A tyrosine on a loop near the N-terminus is the landmark of this site on the large ribosomal subunit protein uL23c from Ostreobium. The site also takes in strand residues, loop lysines and a helix bearing both polar and hydrophobic side chains. The binder is a helical miniprotein of 88 residues. All structures and binding changes described here are computed predictions, not experimental observations.

Target sequence: MSTLIKYPVLTEKSTKLIESNQYTFFVNIKLNKKQIKSILESLYKVNIISVNTYNPPKKRKRFSQFEGYKTNYKKAIIKIPPSQSITILPKN

Starting binder: HLSEKEKRFFRMARRMARYVGKYLDSEAQREKLEEVLVTAVRILIKDTPLSDDEMENILAGVAFIFVLKEQGSAEIARAAIEDFYANQ

The two are predicted to dock like this:
């Protein structure tokens, strides 16, 4: 079972957030907001205005194929300045 | 001023950079990957006690994103990380 940090989540909700300069990542649950900011700024060379994190749901058995990801990861939504962007797909 | 645990984390980052770097096209990309992973270790060891497994998972995630960015392919990035874990 892989417990990797995933590529930014591409759902209808996360895609709509890109329109407001917000990007969604699954990150290790132990990372604090300062660490998430610093690591992602190093990776993408962008300025991150804010980081919001959201705990995983408790009923993980409904998504057994995501057991490792759900228990060890939390959702992080970052906001960057409107003059900057993060390339999510290879054809962008 | 580094503990033995902290020294292990830096060695882990460099080892991961070497292995995952095989999926990158240039030496510049491989050097940057190592720099990013080492930087992540420096950030993480200041404030958060992590086990070896926890650090490895975080670094693997950083490496995944780096390969994805450089190669533009989630498949290549996933292959690099899965292959790394298969050779543990």
């Amino acid at each position: 079972m892989s417990t990797l940090i995933k590529y930014p989540v591409l759902t209808e909700k996360s895609t709509k957030l890109i329109e407001s300069n917000q990007y969604t990542f699954f990150v290790n649950i132990k990372l604090n907001k300062k660490q998430i900011k610093s690591i992602l700024e190093s990776l993408y060379k962008v300025n991150i205005i804010s980081v919001n994190t959201y705990n995983p749901p408790k009923k993980r058995k409904r998504f057994s194929q995501f057991e490792g990801y759900k228990t060890n990861y939390k959702k992080a939504i970052i906001k960057i300045p409107p003059s900057q962007s993060i390339t999510i797909l290879p054809k962008n | 001023h580094l503990s033995e645990k902290e020294k292990r984390f830096f060695r882990m980052a460099r080892r991961m950079a070497r292995y995952v770097g095989k999926y990158l096209d240039s030496e510049a990309q491989r050097e940057k990957l190592e720099e990013v992973l080492v930087t992540a270790v420096r950030i993480l060891i200041k404030d958060t006690p992590l086990s070896d497994d926890e650090m490895e998972n975080i670094l693997a995630g950083v490496a995944f994103i780096f390969v994805l960015k450089e190669q533009g392919s989630a498949e290549i990035a996933r292959a690099a990380i899965e292959d790394f874990y298969a050779n543990q």

Each mutant is built on the best design so far, called the parent, and compared with it.

## Gly61→Ser

Gly61 lies in binder helix 3 and has no assignable contacts, because the starting design cannot be placed reliably on the target. In the Gly61→Ser mutant, predicted recognition of the target is about the same. The added hydroxymethyl group leaves the placement uncertain, and glycine stays.

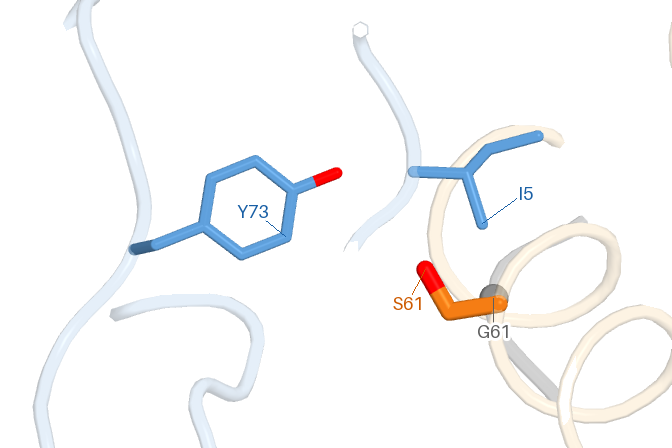
Gly61→Ser near target Ile5 and Tyr73, with the old residue in gray, the new one in orange and target residues in blue. Each close-up shows one of several predicted models, with close polar atoms joined by dashes; the text counts only contacts that most of the models share.

## Lys32→Arg

Lys32, in binder helix 2, likewise has no defined partner. The Lys32→Arg mutant is predicted to bind more strongly than the parent. The binder now takes up a definite position, with Arg32 hydrogen-bonding to the backbone of target Ser42 and lying against target Lys45 despite their like charges. The guanidinium group probably reaches that backbone more effectively than the lysine amine can. This mutant becomes the parent.

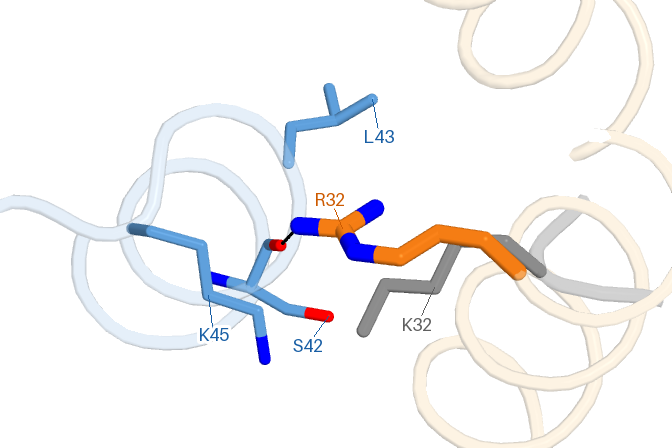
Lys32→Arg with target Ser42, Leu43 and Lys45.

## Ala74→Glu

Ala74, in binder helix 4, makes no consistent contact with the target. In terms of computed binding, Ala74→Glu is neither a gain nor a loss. The glutamate rests against target Tyr7 and hydrogen-bonds to it, but the bond may only repay the cost of taking a carboxylate out of water. Alanine is retained.

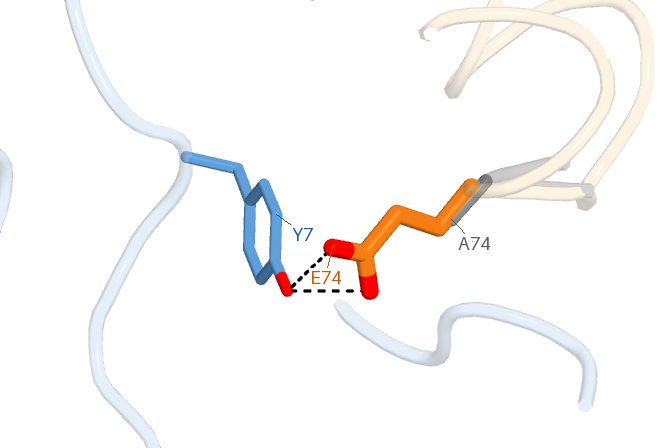
Ala74→Glu beside target Tyr7.

## Ile43→Gln/Thr48→Trp

Ile43, in binder helix 2, sits against target Gln35, Ser38 and Ile39, while Thr48 in the following loop hydrogen-bonds to that same glutamine. In the double mutant, predicted recognition is far poorer, and it is set aside. No reliable binding mode remains. The loss of a hydrophobic contact, the loss of a hydrogen bond and the bulk of tryptophan could each contribute, and this mutant cannot separate them.

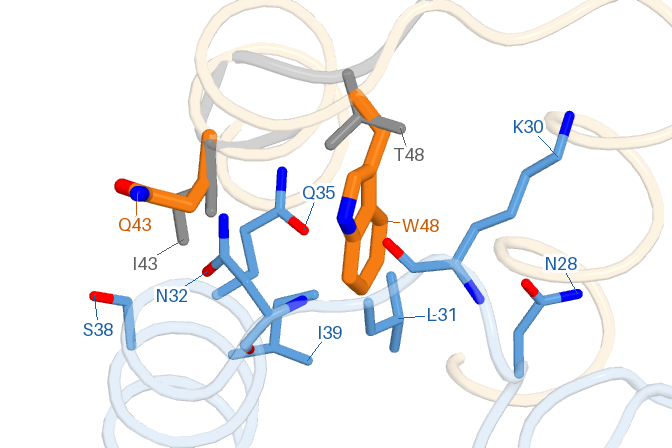
Ile43→Gln/Thr48→Trp overlaid on the parent's pose, with target residues including Lys30, Gln35, Ser38 and Ile39.

## Leu44→Lys

Leu44, also in binder helix 2, contacts target Ile39. Modelled binding of the Leu44→Lys mutant is much weaker than that of the parent. The complex loses its defined arrangement, probably because a charged amine is costly to bury against a hydrocarbon surface. Leucine stays.

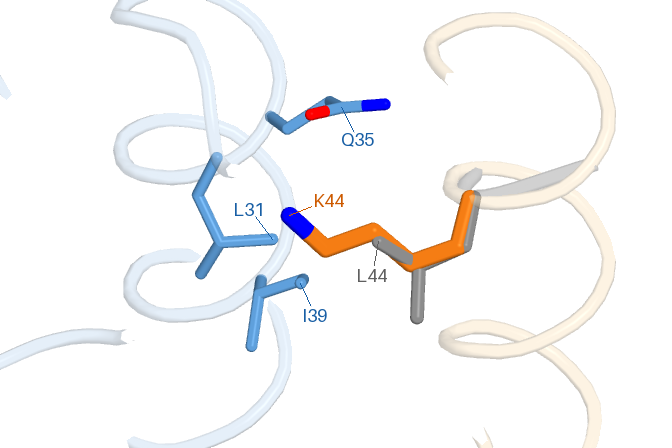
Leu44→Lys overlaid on the parent's pose, near target Leu31, Gln35 and Ile39.

## Asn57→Glu/Phe64→Tyr

In binder helix 3, Asn57 touches target Leu4 and shares a backbone-to-backbone hydrogen bond with it, and Phe64 leans on target Tyr7. In terms of predicted binding, Asn57→Glu/Phe64→Tyr is an improvement. Glu57 still touches target Leu4 but lacks the hydrogen bond, and Tyr64 only grazes target Tyr7. These contacts do not explain the gain, and neither replacement can be credited alone. Both pass into the new parent.

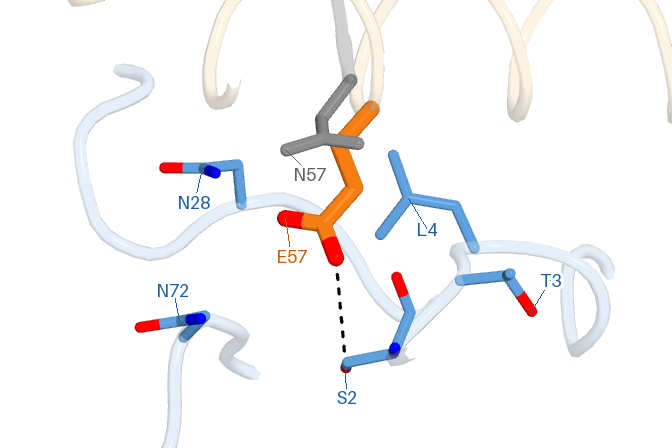
Asn57→Glu with target Ser2, Thr3, Leu4, Asn28 and Asn72.

## Val62→Glu

Val62, in binder helix 3, lightly brushes target Ile39 and Leu43. In the Val62→Glu mutant, computed recognition is far poorer. The binder no longer docks reliably, which suggests that even a position with little direct contact cannot carry a carboxylate so near hydrophobic residues. The parent is unchanged.

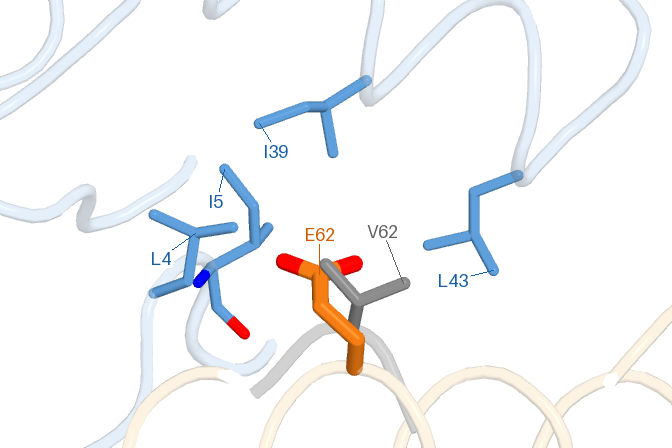
Val62→Glu with target Leu4, Ile5, Ile39 and Leu43.

## Ile43→Asn

This replacement puts a small amide where binder Ile43 meets target Gln35, Ser38 and Ile39. The mutant is expected to bind much more weakly than the parent. Its position on the target becomes uncertain, plausibly because asparagine cannot supply the nonpolar surface that covers target Ile39. Isoleucine is kept.

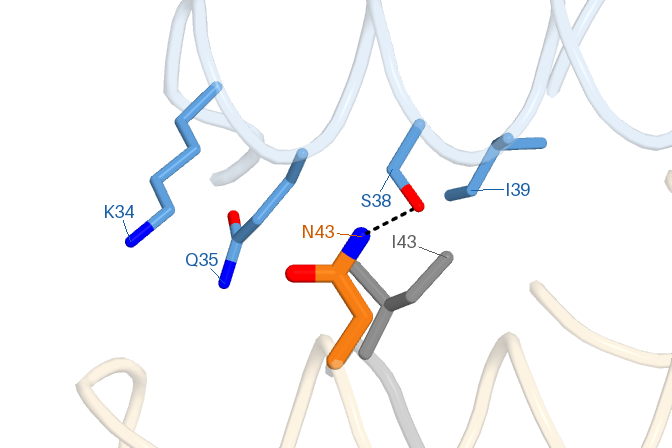
Ile43→Asn facing target Lys34, Gln35, Ser38 and Ile39.

## Val62→Ile

Binder Val62, just within reach of target Ile39 and Leu43, is lengthened by one carbon. For predicted binding, Val62→Ile is neither an advance nor a setback. Isoleucine makes fuller contact with target Ile39, so the position appears to accept extra hydrocarbon without rewarding it. Valine remains.

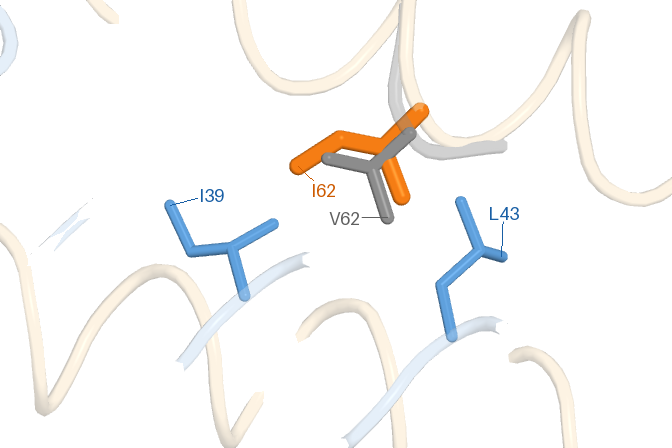
Val62→Ile beside target Ile39 and Leu43.

## Glu54→Arg

Glu54, in binder helix 3, lies along target Lys30 and forms a salt bridge with it. In the Glu54→Arg mutant, modelled recognition is far poorer. No dependable complex emerges, most likely because the charge reversal turns an attraction into a repulsion. Glutamate is retained.

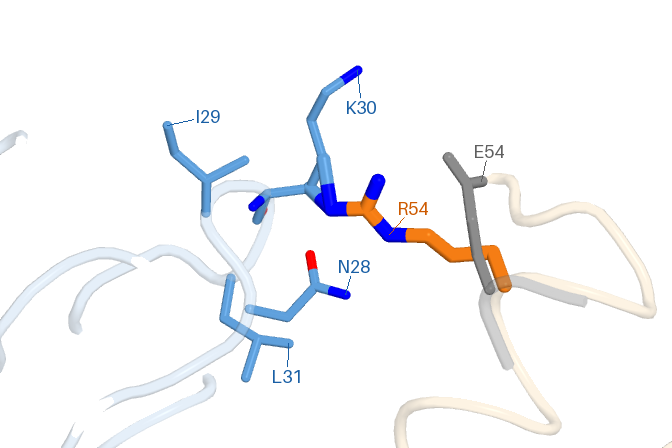
Glu54→Arg with target Asn28, Ile29, Lys30 and Leu31.

## Lys69→Val

Lys69, in binder helix 3, rests on target Tyr44. Predicted binding of the Lys69→Val mutant is weaker than that of the parent. Valine still touches the tyrosine, so the contacts alone do not account for the loss. A short, branched side chain may cover the ring less well than lysine's methylene chain, and it is also less favorable in a helix. Lysine stays.

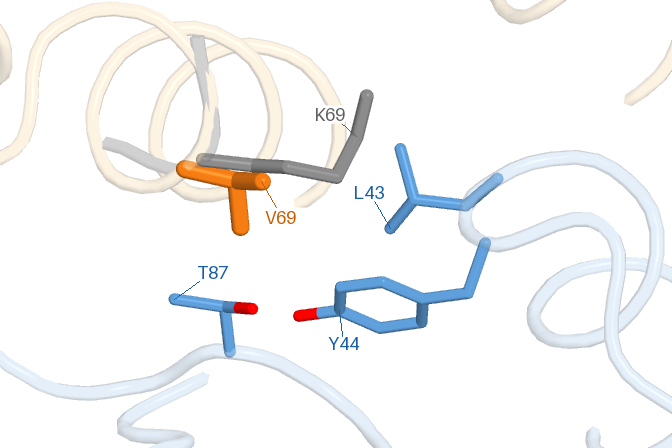
Lys69→Val near target Leu43, Tyr44 and Thr87.

## Leu44→Phe

An aromatic ring replaces binder Leu44, the neighbor of target Ile39. In terms of computed binding, Leu44→Phe is a large step backward, and it is dropped. The binder has no settled placement. Hydrophobicity alone seems insufficient here, as a broad, rigid ring may not fit where leucine does.

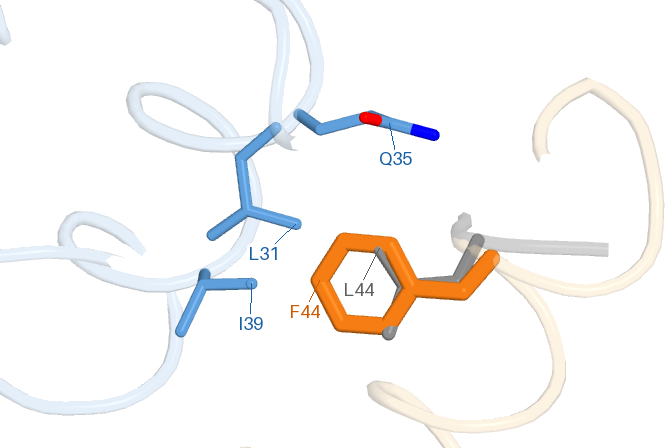
Leu44→Phe with target Leu31, Gln35 and Ile39.

## Ile43→Asn/Leu44→Ile

Binder Ile43 and Leu44 both contact target Ile39, and the former also touches target Gln35 and Ser38. In the Ile43→Asn/Leu44→Ile mutant, predicted recognition is poorer, so the parent stands. Asn43 lies against target Ser38 and hydrogen-bonds to it, Ile44 meets target Leu31, and both form hydrogen bonds involving backbone atoms with target Gln35. Neither retains contact with target Ile39, and the polar bonds apparently fail to compensate. The loss is smaller than with Ile43→Asn alone, suggesting that Ile44 helps in this background.

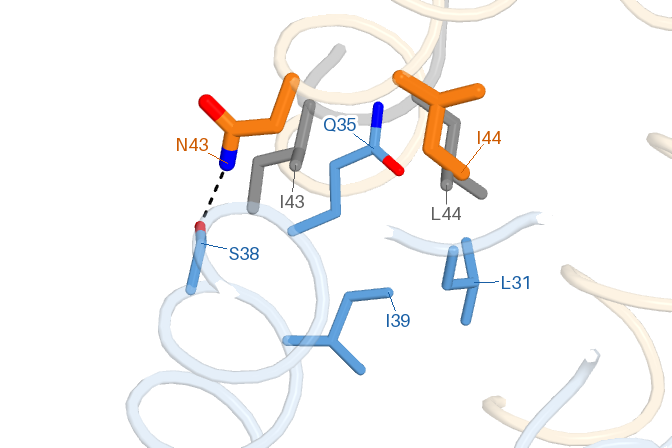
Ile43→Asn/Leu44→Ile with target Leu31, Gln35, Ser38 and Ile39.

## Ile43→Leu

Binder Ile43, spanning target Gln35, Ser38 and Ile39, is exchanged for its isomer. The Ile43→Leu mutant is computed to bind more weakly than the parent. Leucine keeps the contacts with target Ser38 and Ile39 but loses that with Gln35, implying that the position of the branch matters as well as nonpolar character. Isoleucine remains.

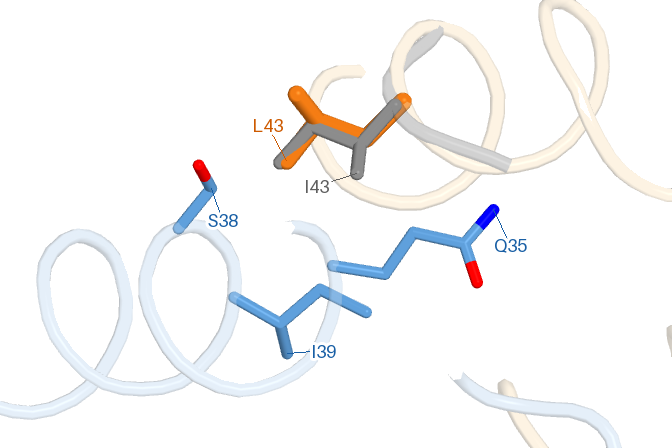
Ile43→Leu facing target Gln35, Ser38 and Ile39.

## Ile65→Leu

Ile65, in binder helix 3, sits among target Tyr7, Leu43 and Tyr44. In terms of predicted binding, Ile65→Leu improves on the parent. Leucine keeps target Tyr7 and Leu43 as partners and trades target Tyr44 for Phe25. Branching one carbon farther from the backbone probably suits this largely aromatic patch. The mutant becomes the parent.

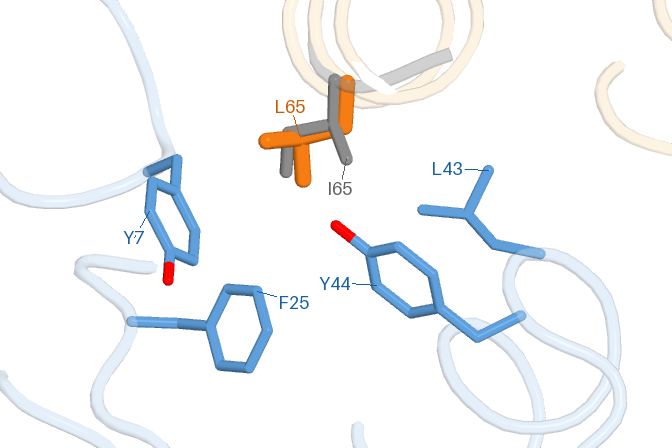
Ile65→Leu among target Tyr7, Phe25, Leu43 and Tyr44.

## Leu44→Tyr

In this parent, binder Leu44 touches both Leu31 and Ile39 of the target. In the Leu44→Tyr mutant, modelled recognition is far poorer. As with phenylalanine, no reliable binding mode survives, which strengthens the inference that an aromatic ring is too bulky here. Leucine is kept.

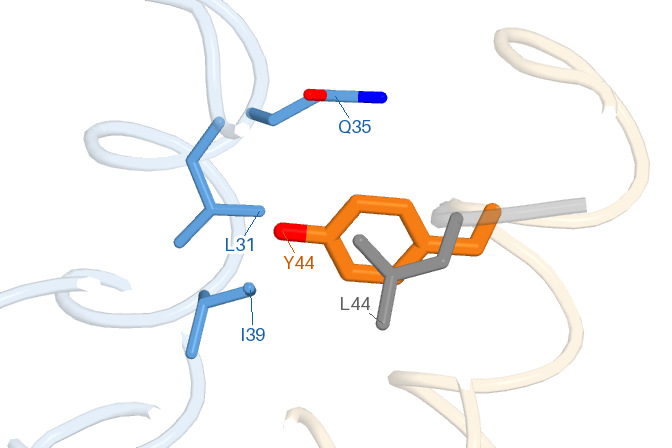
Leu44→Tyr with target Leu31, Gln35 and Ile39.

## Asp47→Ala

Asp47, at the end of binder helix 2, makes only glancing contact with target Gln35. Expected binding of the Asp47→Ala mutant is on par with that of the parent. Alanine touches the glutamine just as lightly, while binder Thr48 gains a contact with target Lys30. The carboxylate seems to contribute little, and the replacement is not carried forward.

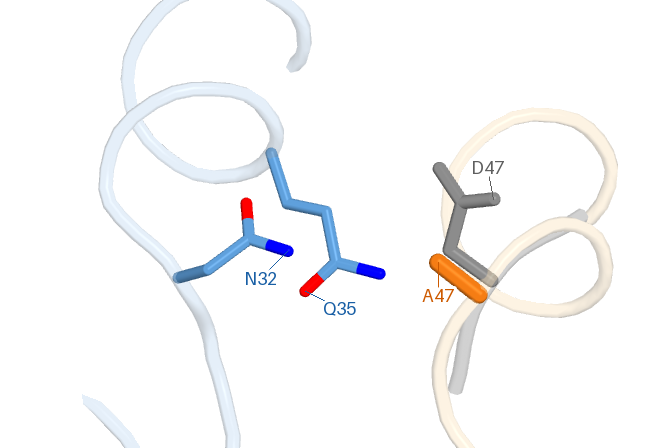
Asp47→Ala near target Asn32 and Gln35.

## Pro49→Tyr

Pro49, in the loop between binder helices 2 and 3, scarcely reaches target Lys30. In terms of predicted binding, Pro49→Tyr is neither a gain nor a loss. Tyrosine makes the same marginal contact, presumably leaving most of its ring in solvent. Proline stays.

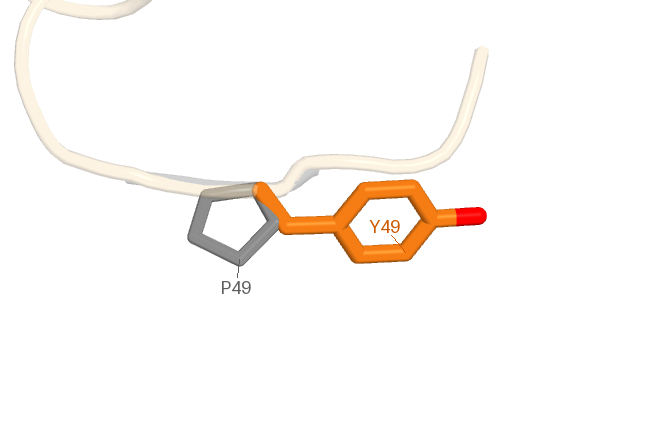
Pro49→Tyr, with no target residue near enough to be drawn.

## What the target asks of a binder

The best design is Lys32→Arg/Asn57→Glu/Phe64→Tyr/Ile65→Leu. It has a confidently modelled interface and is predicted to bind far better than the starting binder.

Final sequence: HLSEKEKRFFRMARRMARYVGKYLDSEAQRERLEEVLVTAVRILIKDTPLSDDEMEEILAGVAYLFVLKEQGSAEIARAAIEDFYANQ

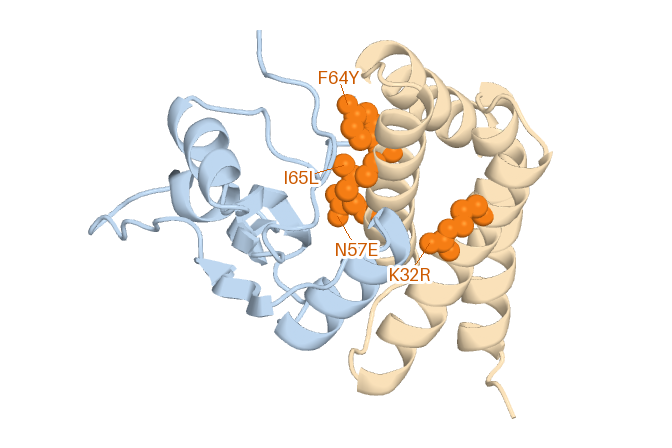
The final complex, with the target in pale blue, the binder in pale orange and the side chains that differ from the start as orange spheres.

The predictions favor aliphatic side chains of particular shapes at the center of the interface. Binder Ile43 and Leu44 cover target Ile39, and binder Leu65 fits among target Tyr7, Phe25 and Leu43. Binder Ala40 adds to the cover of target Ile39, as binder Val36 and Phe66 do for target Leu43, although these positions are untested.

Around this center, the predictions favor binder Arg32 to reach the backbone of target Ser42, Glu54 to pair with target Lys30, and the long chain of Lys69 to lie on target Leu43 and Tyr44. Binder Glu57, which hydrogen-bonds to target Tyr73 in the final complex, is supported only in combination with Tyr64. The replacements tried at binder positions 47, 49, 61 and 74 make little computed difference, and position 62 accepts valine or isoleucine.

The predictions disfavor a polar amide or even leucine at binder position 43, lysine or an aromatic ring at 44, a positive charge at 54, a negative charge at 62 and valine at 69. Added hydrogen bonds do not appear to substitute for close hydrophobic contact with target Ile39.